The target is a phasin domain-containing protein from Chlamydiota.

Target sequence: MEPVNPNQPPSYNQEFNQSVELFAKSFQGYQEAGFDAQKRQYEKVMNESLTIMKQAAGAMVNSHLQNLRNQLSDDLGKYMQHPDASTKAKIQEDINQLRNSSH

Starting nanobody (both chains are numbered sequentially, with no antibody scheme): QVQLQESGGGLVQAGGSLRLSCAASGRTLSGVTRGWFRQAPGKEREFVAAVNIFFGNTYYADSVKGRFTISRDNAKNTVFLQMNSLKPEDTAVYYCAGTLNFDITTRAESYNYWGKGTQVTVSS

Every structure here, and every gain or loss in binding, is a computed estimate rather than a measurement.

## Variant 1: CDR1 and CDR3

The first replacements are L29→Y + V32→L + N112→T + Y113→Q. In CDR1, L29 rests against the target's E48 and I52, and V32 against its L22. In CDR3, N112 and Y113 both touch the target's P10 and hydrogen-bond to its Q18 and E15, respectively.

This variant is predicted to bind worse, so the starting design remains the baseline. L32 still reaches the target's L22, but Y29 only grazes E48, T112 shifts to Q14, and Q113 hardly meets E15. Both CDR3 hydrogen bonds vanish, as does the backbone bond from the binder's F54 to the target's Q41. The losses probably add up.

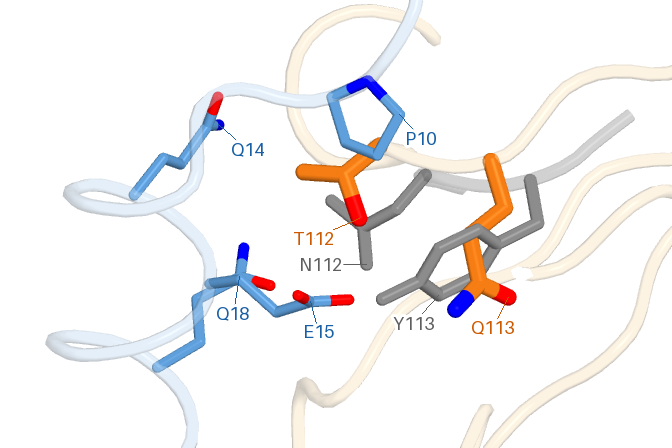
N112→T + Y113→Q near the target's P10, Q14, E15 and Q18, with old side chains in gray, new ones in orange and target residues in blue. The close-ups each come from a single predicted structure, whose polar contacts are dashed; the text counts only contacts that most of the models share.

## Variant 2: positions 55 and 113

F55→I + Y113→G replaces two aromatic residues. F55, in CDR2, lies against the target's Q41 and Y42, while Y113 holds its P10 and E15.

Predicted binding is far worse, and the baseline stays. The model cannot place this nanobody reliably, so there are no new contacts to read. Removing rings from two separate patches plausibly costs too much contact surface.

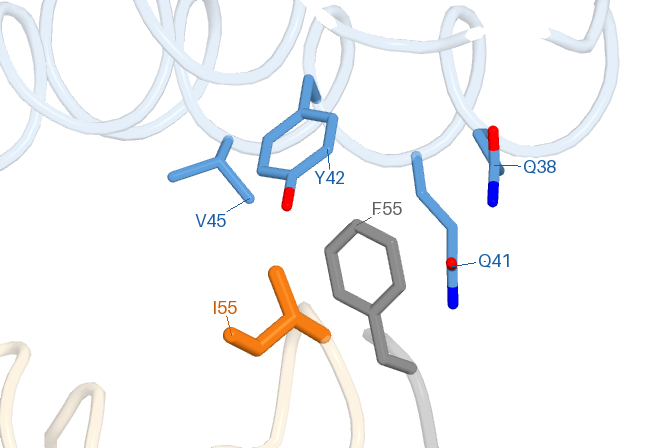
F55→I beside the target's Q38, Q41, Y42 and V45.

## Variant 3: two CDR3 sites

Next comes E109→L + Y113→D. The binder's E109 only brushes the target's V4, whereas Y113 hydrogen-bonds to its E15 and touches P10.

The pair is predicted to bind far worse and is dropped. No dependable binding geometry emerges. Aspartate would put a negative charge near the target's acidic E15, a likely liability, though its effect is not isolated.

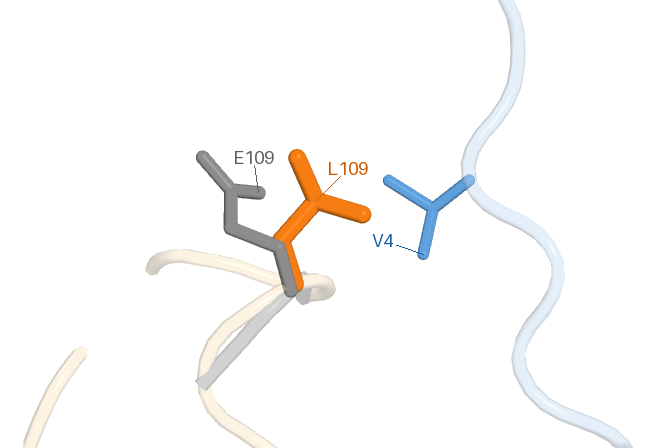
E109→L near the target's V4, with the variant laid onto the baseline's pose.

## Variant 4: positions 54 and 100

In F54→D + L100→T, both side chains become smaller and more polar. F54, in CDR2, covers the target's K44, V45 and E48 and makes a backbone hydrogen bond to Q41. L100, in CDR3, leans on the target's Q18.

The variant is predicted to bind far worse, leaving the baseline unchanged. Its placement is uncertain. Both sites probably need more nonpolar surface, and aspartate could also repel the target's E48.

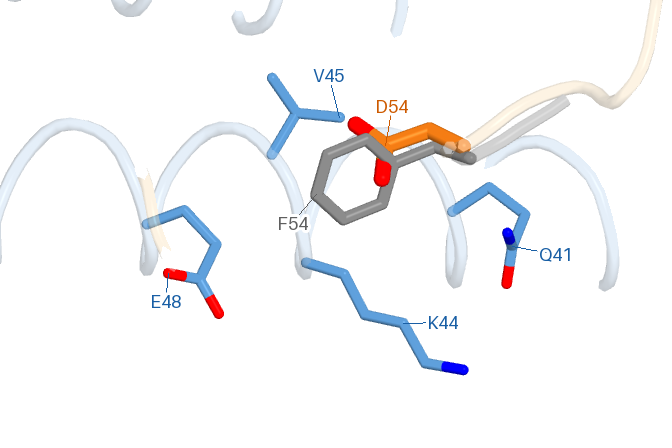
F54→D with the target's Q41, K44, V45 and E48, the variant laid onto the baseline's pose.

## Variant 5: two phenylalanines

F54→Y + F102→L adds a hydroxyl to the ring lying over the target's K44, V45 and E48. It also trims a CDR3 residue that touches the target's L22, K25, Y42 and V45.

This combination is predicted to bind better and becomes the baseline. Y54 keeps the backbone bond and its contacts with the target's K44 and V45, while L102 keeps only L22 and K25. These shorter reaches do not explain the gain. Tyrosine may suit the charged surroundings, or leucine may fit more comfortably.

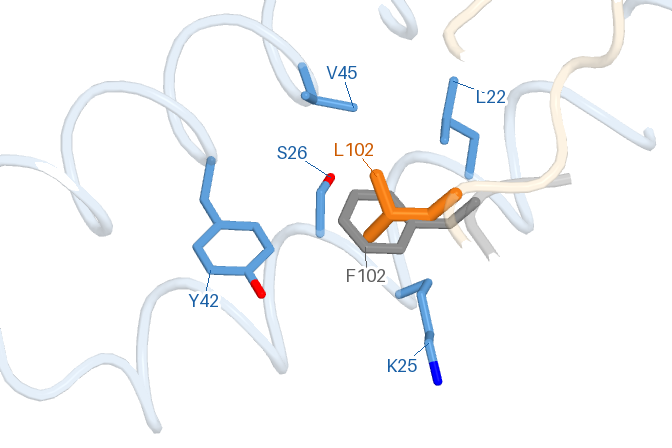
F102→L among the target's L22, K25, S26, Y42 and V45.

## Variant 6: rings in CDR3

L100→Y + L102→W enlarges two leucines. In the new baseline, L100 touches the target's Q18, L22 and I52, and L102 touches its L22 and K25.

The prediction is for far worse binding, so both leucines stay. Y100 retains the target's Q18 and I52, and W102 reaches K25, Y42 and V45, but neither touches L22. The rings may be too bulky to settle around that hydrophobic side chain.

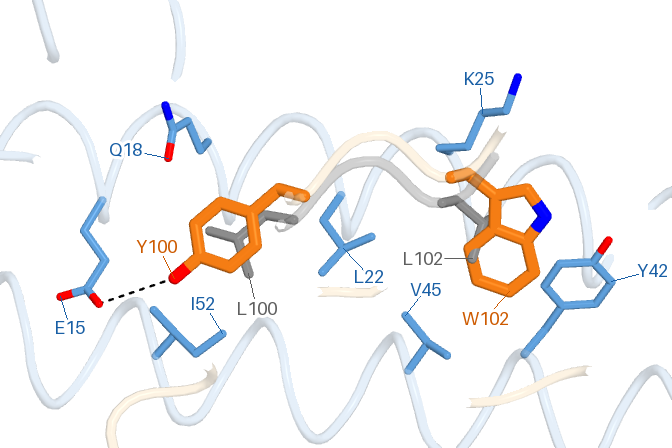
L100→Y + L102→W with the target's E15, Q18, L22, K25, Y42, V45 and I52.

## Variant 7: positions 108 and 112

A108→E + N112→L also falls within CDR3. A108 has no lasting contact with the target, while N112 touches the target's P10 and hydrogen-bonds to its Q18.

This variant is predicted to bind better, and both replacements carry forward. E108 remains out of contact, but L112 nestles against the target's P10 and Q18. The binder's L100 also picks up the target's S19, and Y113 sits more snugly against E15. Closer packing probably outweighs the lost hydrogen bond, although E108 could contribute indirectly.

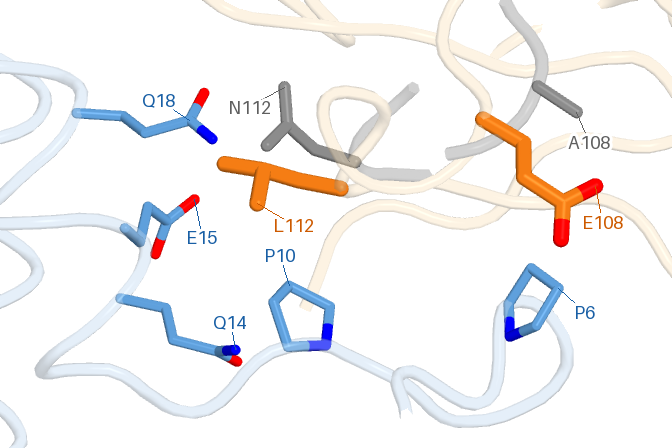
N112→L + A108→E near the target's P6, P10, Q14, E15 and Q18.

## Variant 8: branched side chains and a tryptophan

Here the replacements are T28→I + V32→W + L102→V + L112→V. In CDR1, T28 skims the target's E48 and V32 meets its L22. L102 lies against the target's L22 and K25, and L112 against its P10 and Q18.

Binding is predicted to be far worse, and the baseline holds. The nanobody shifts position. I28 and V102 keep their predecessors' contacts, but W32 finds no stable partner and V112 moves to the target's Q14. The binder's S30 gains hydrogen bonds to the target's E48, while Y54 loses its bond to Q41. An oversized tryptophan and shortened CDR3 side chains may together unseat the interface.

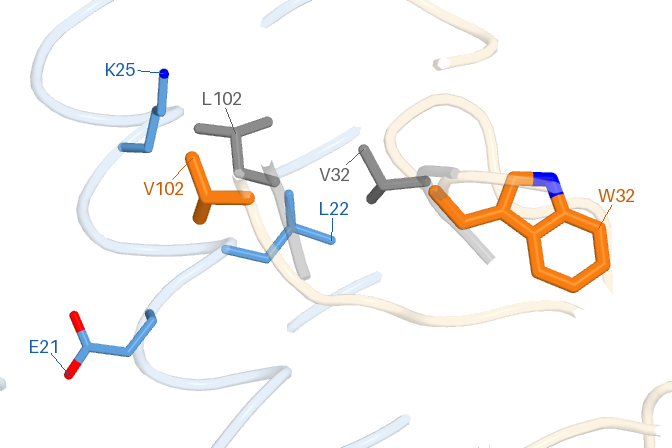
L102→V + V32→W near the target's E21, L22 and K25, with the old binder laid onto the new pose.

## Variant 9: positions 55 and 101

F55→L + N101→R changes the ring resting on the target's Q41 and Y42, along with a CDR3 residue that just brushes its Q18.

The pair is predicted to bind worse and is set aside. R101 adds no firm contact. L55 keeps the target's Y42 but loses Q41, and the neighboring Y54 loses its backbone bond to Q41 too. A flat ring at 55 probably bridges this patch better than leucine does.

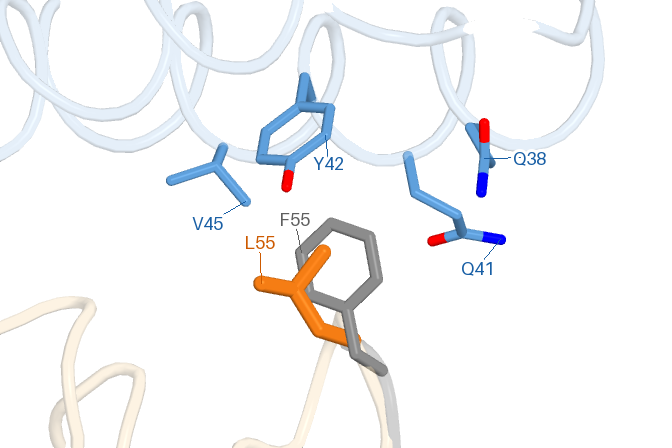
F55→L beside the target's Q38, Q41, Y42 and V45.

## Variant 10: positions 32 and 100

V32→F + L100→S alters two residues that share the target's L22. By now L100 also touches the target's Q18, S19 and I52, and its backbone hydrogen-bonds to Q18.

This design is predicted to bind far worse, so neither replacement is kept. F32 has no consistent contact. S100 preserves the backbone bond and still touches the target's Q18 and L22, but loses S19 and I52. Serine is probably too short to span these residues, and the new ring does not compensate.

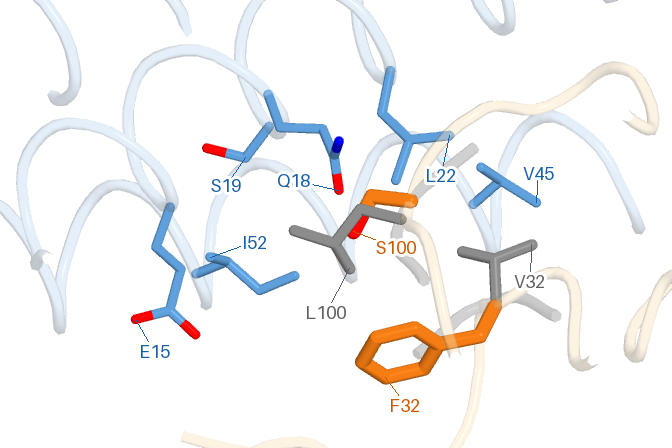
L100→S + V32→F with the target's E15, Q18, S19, L22, V45 and I52.

## Variant 11: CDR1 and CDR2

V32→F + F55→I adds a ring where valine meets the target's L22 and removes the one against its Q41 and Y42.

The result is predicted to bind far worse, and the baseline is retained. This time F32 reaches the target's L22, V45 and E48, but the binder's L100 loses L22, and I55 only grazes Q41. The added ring may crowd a useful neighbor while isoleucine leaves the CDR2 patch poorly covered.

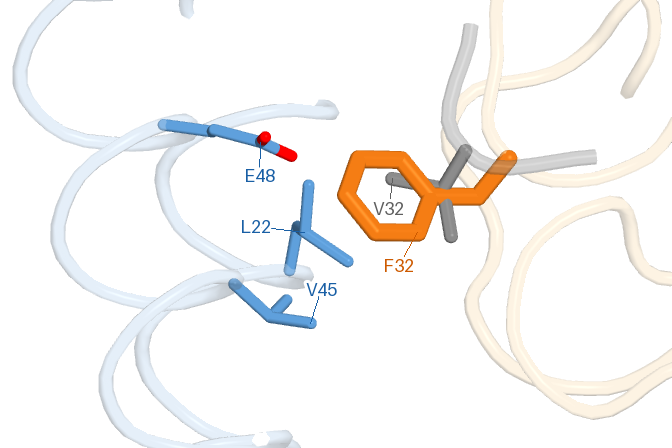
V32→F among the target's L22, V45 and E48.

## Variant 12: two tyrosines

Y54→F + Y113→I restores the original residue over the target's K44 and V45, and replaces the tyrosine that touches its P10 and hydrogen-bonds to E15.

Far worse binding is predicted, so both tyrosines remain. F54 keeps its backbone bond and regains the target's E48, while I113 holds P10 but loses E15 entirely. That loss is a likely cause, since isoleucine has no side-chain donor to offer glutamate, though the reversion may also matter.

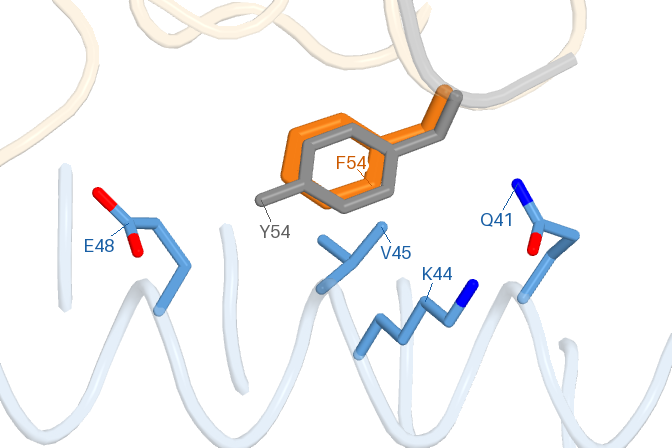
Y54→F with the target's Q41, K44, V45 and E48.

## Variant 13: prolines and charges

L29→P + N101→R + R107→P + S110→E spans CDR1 and CDR3. L29 touches the target's E48 and I52, N101 brushes its Q18, R107 makes no regular contact, and the backbone of S110 hydrogen-bonds to Q18.

Together these are predicted to bind better, and all four enter the baseline. P29 keeps the target's I52, and P107 stays out of contact. The target's Q18 gains the most: R101 now lies against it, E110 adds a hydrogen bond alongside the backbone one, and the binder's T99 forms another.

This network may outweigh two losses, the binder's D103 salt bridge to the target's K25 and the L100 contact with its L22. The prolines could also stiffen the loops. No replacement can take sole credit, and N101→R also appeared in variant 9, which was predicted to bind worse.

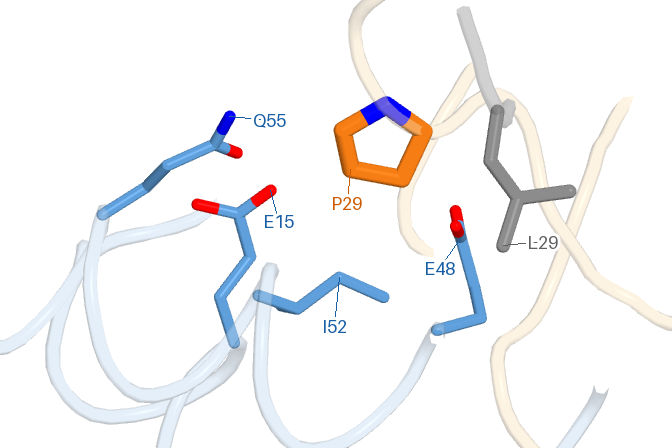
L29→P near the target's E15, E48, I52 and Q55.

## Variant 14: neighbors in CDR2

Y54→F + F55→L changes adjacent residues. Y54 touches the target's K44 and V45 and bonds to Q41 through its backbone, while F55 covers Q41 and Y42.

The variant is predicted to bind worse and does not replace the baseline. F54 keeps the target's K44 and V45, and L55 keeps Y42, but both lose Q41. Variant 9 showed the same loss with tyrosine at 54, suggesting that F55 helps hold its neighbor's backbone in place.

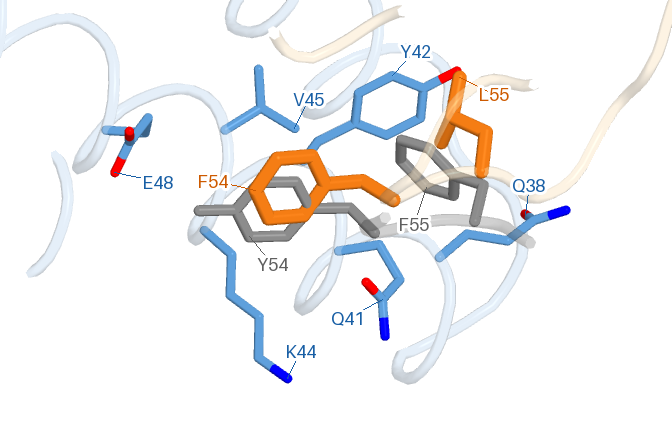
Y54→F + F55→L with the target's Q38, Q41, Y42, K44, V45 and E48.

## Variant 15: positions 32 and 102

With V32→Y + L102→I, both sites border the target's L22. The baseline's L102 also reaches the target's K25 and S26.

Predicted binding is far worse, and the pair is discarded. Y32 touches the target's L22 and V45 and hydrogen-bonds to E48, while I102 loses S26. The binder's Q1 and Y54 gain hydrogen bonds as well, so the contacts explain the drop poorly. Strain from the larger ring or from isoleucine's different branching is possible.

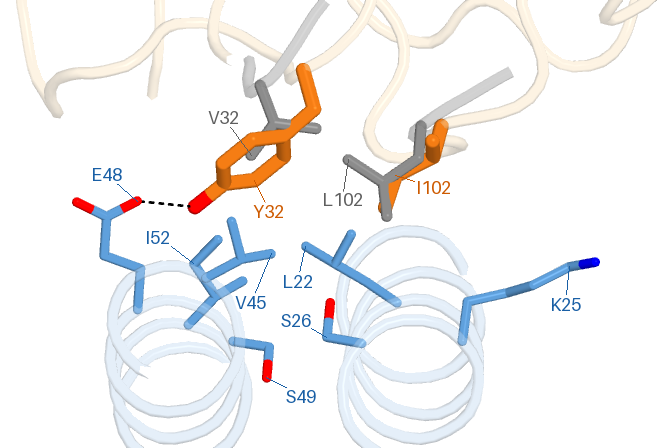
L102→I + V32→Y with the target's L22, K25, S26, V45, E48, S49 and I52.

## Variant 16: CDR2 and CDR3

Y54→F + L100→F + E110→R + Y113→A changes four contact residues. Y54 holds the target's Q41, K44 and V45, and L100 its Q18, S19 and I52. E110 hydrogen-bonds to the target's Q18, and Y113 engages its P10 and E15.

This variant is predicted to bind far worse, so the baseline stands. The model settles on no trustworthy arrangement. Added bulk and a reversed charge around the target's Q18, plus a missing ring at 113, could each contribute.

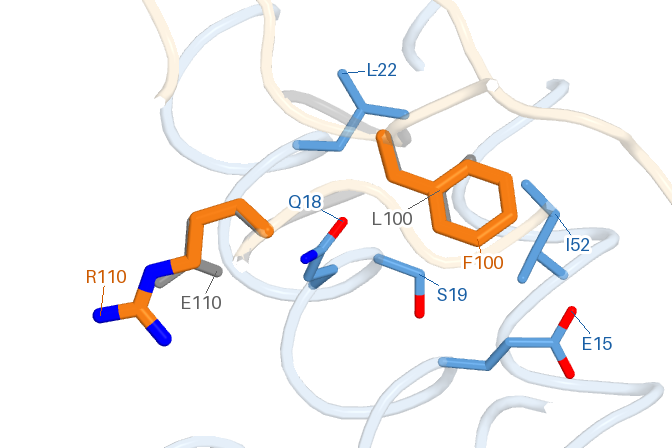
L100→F + E110→R near the target's E15, Q18, S19, L22 and I52, with the variant laid onto the baseline's pose.

## What the predictions favor

The best design is variant 13, which carries L29→P + F54→Y + N101→R + F102→L + R107→P + A108→E + S110→E + N112→L. It is predicted to bind far better than the starting nanobody, with a confidently modelled interface.

Final sequence: QVQLQESGGGLVQAGGSLRLSCAASGRTPSGVTRGWFRQAPGKEREFVAAVNIYFGNTYYADSVKGRFTISRDNAKNTVFLQMNSLKPEDTAVYYCAGTLRLDITTPEEEYLYWGKGTQVTVSS

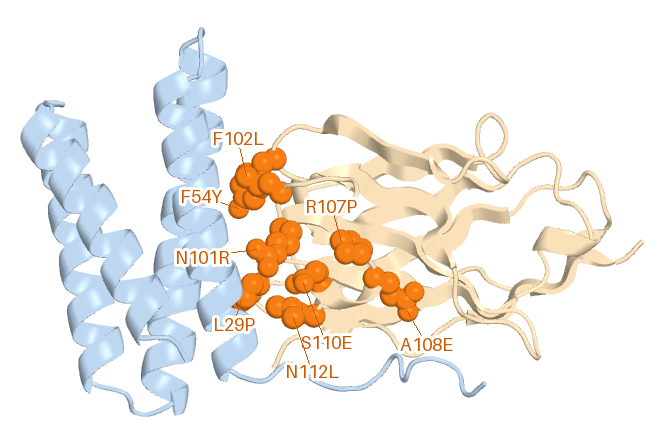
The final complex, with the target in pale blue, the binder in pale orange and side chains that differ from the start as orange spheres.

Because replacements always came in groups, single-position preferences are inferences. The predictions favor a CDR3 that surrounds the target's Q18, with hydrogen bonds from T99, E110 and the L100 backbone, and close contact from R101. Leucine suits binder positions 100, 102 and 112, offering nonpolar reach without a ring's bulk. Tyrosine at 113 supplies both a ring for the target's P10 and a hydrogen bond for its E15, while the framework's W114 covers the target's P6.

In CDR2, the predictions favor the aromatic pair Y54 and F55 across the target's Q41, Y42, K44 and V45, with the backbone bond to Q41 intact. In CDR1, compact side chains appear sufficient: V32 against the target's L22 and P29 against its I52.

They argue against aromatic bulk at binder position 32, rings or small polar residues at 100, and loss of the rings at 54, 55 or 113. Every variant with a larger residue at 32, or any replacement at 55, 100 or 113, is predicted to bind worse than its baseline, even when it gains contacts elsewhere.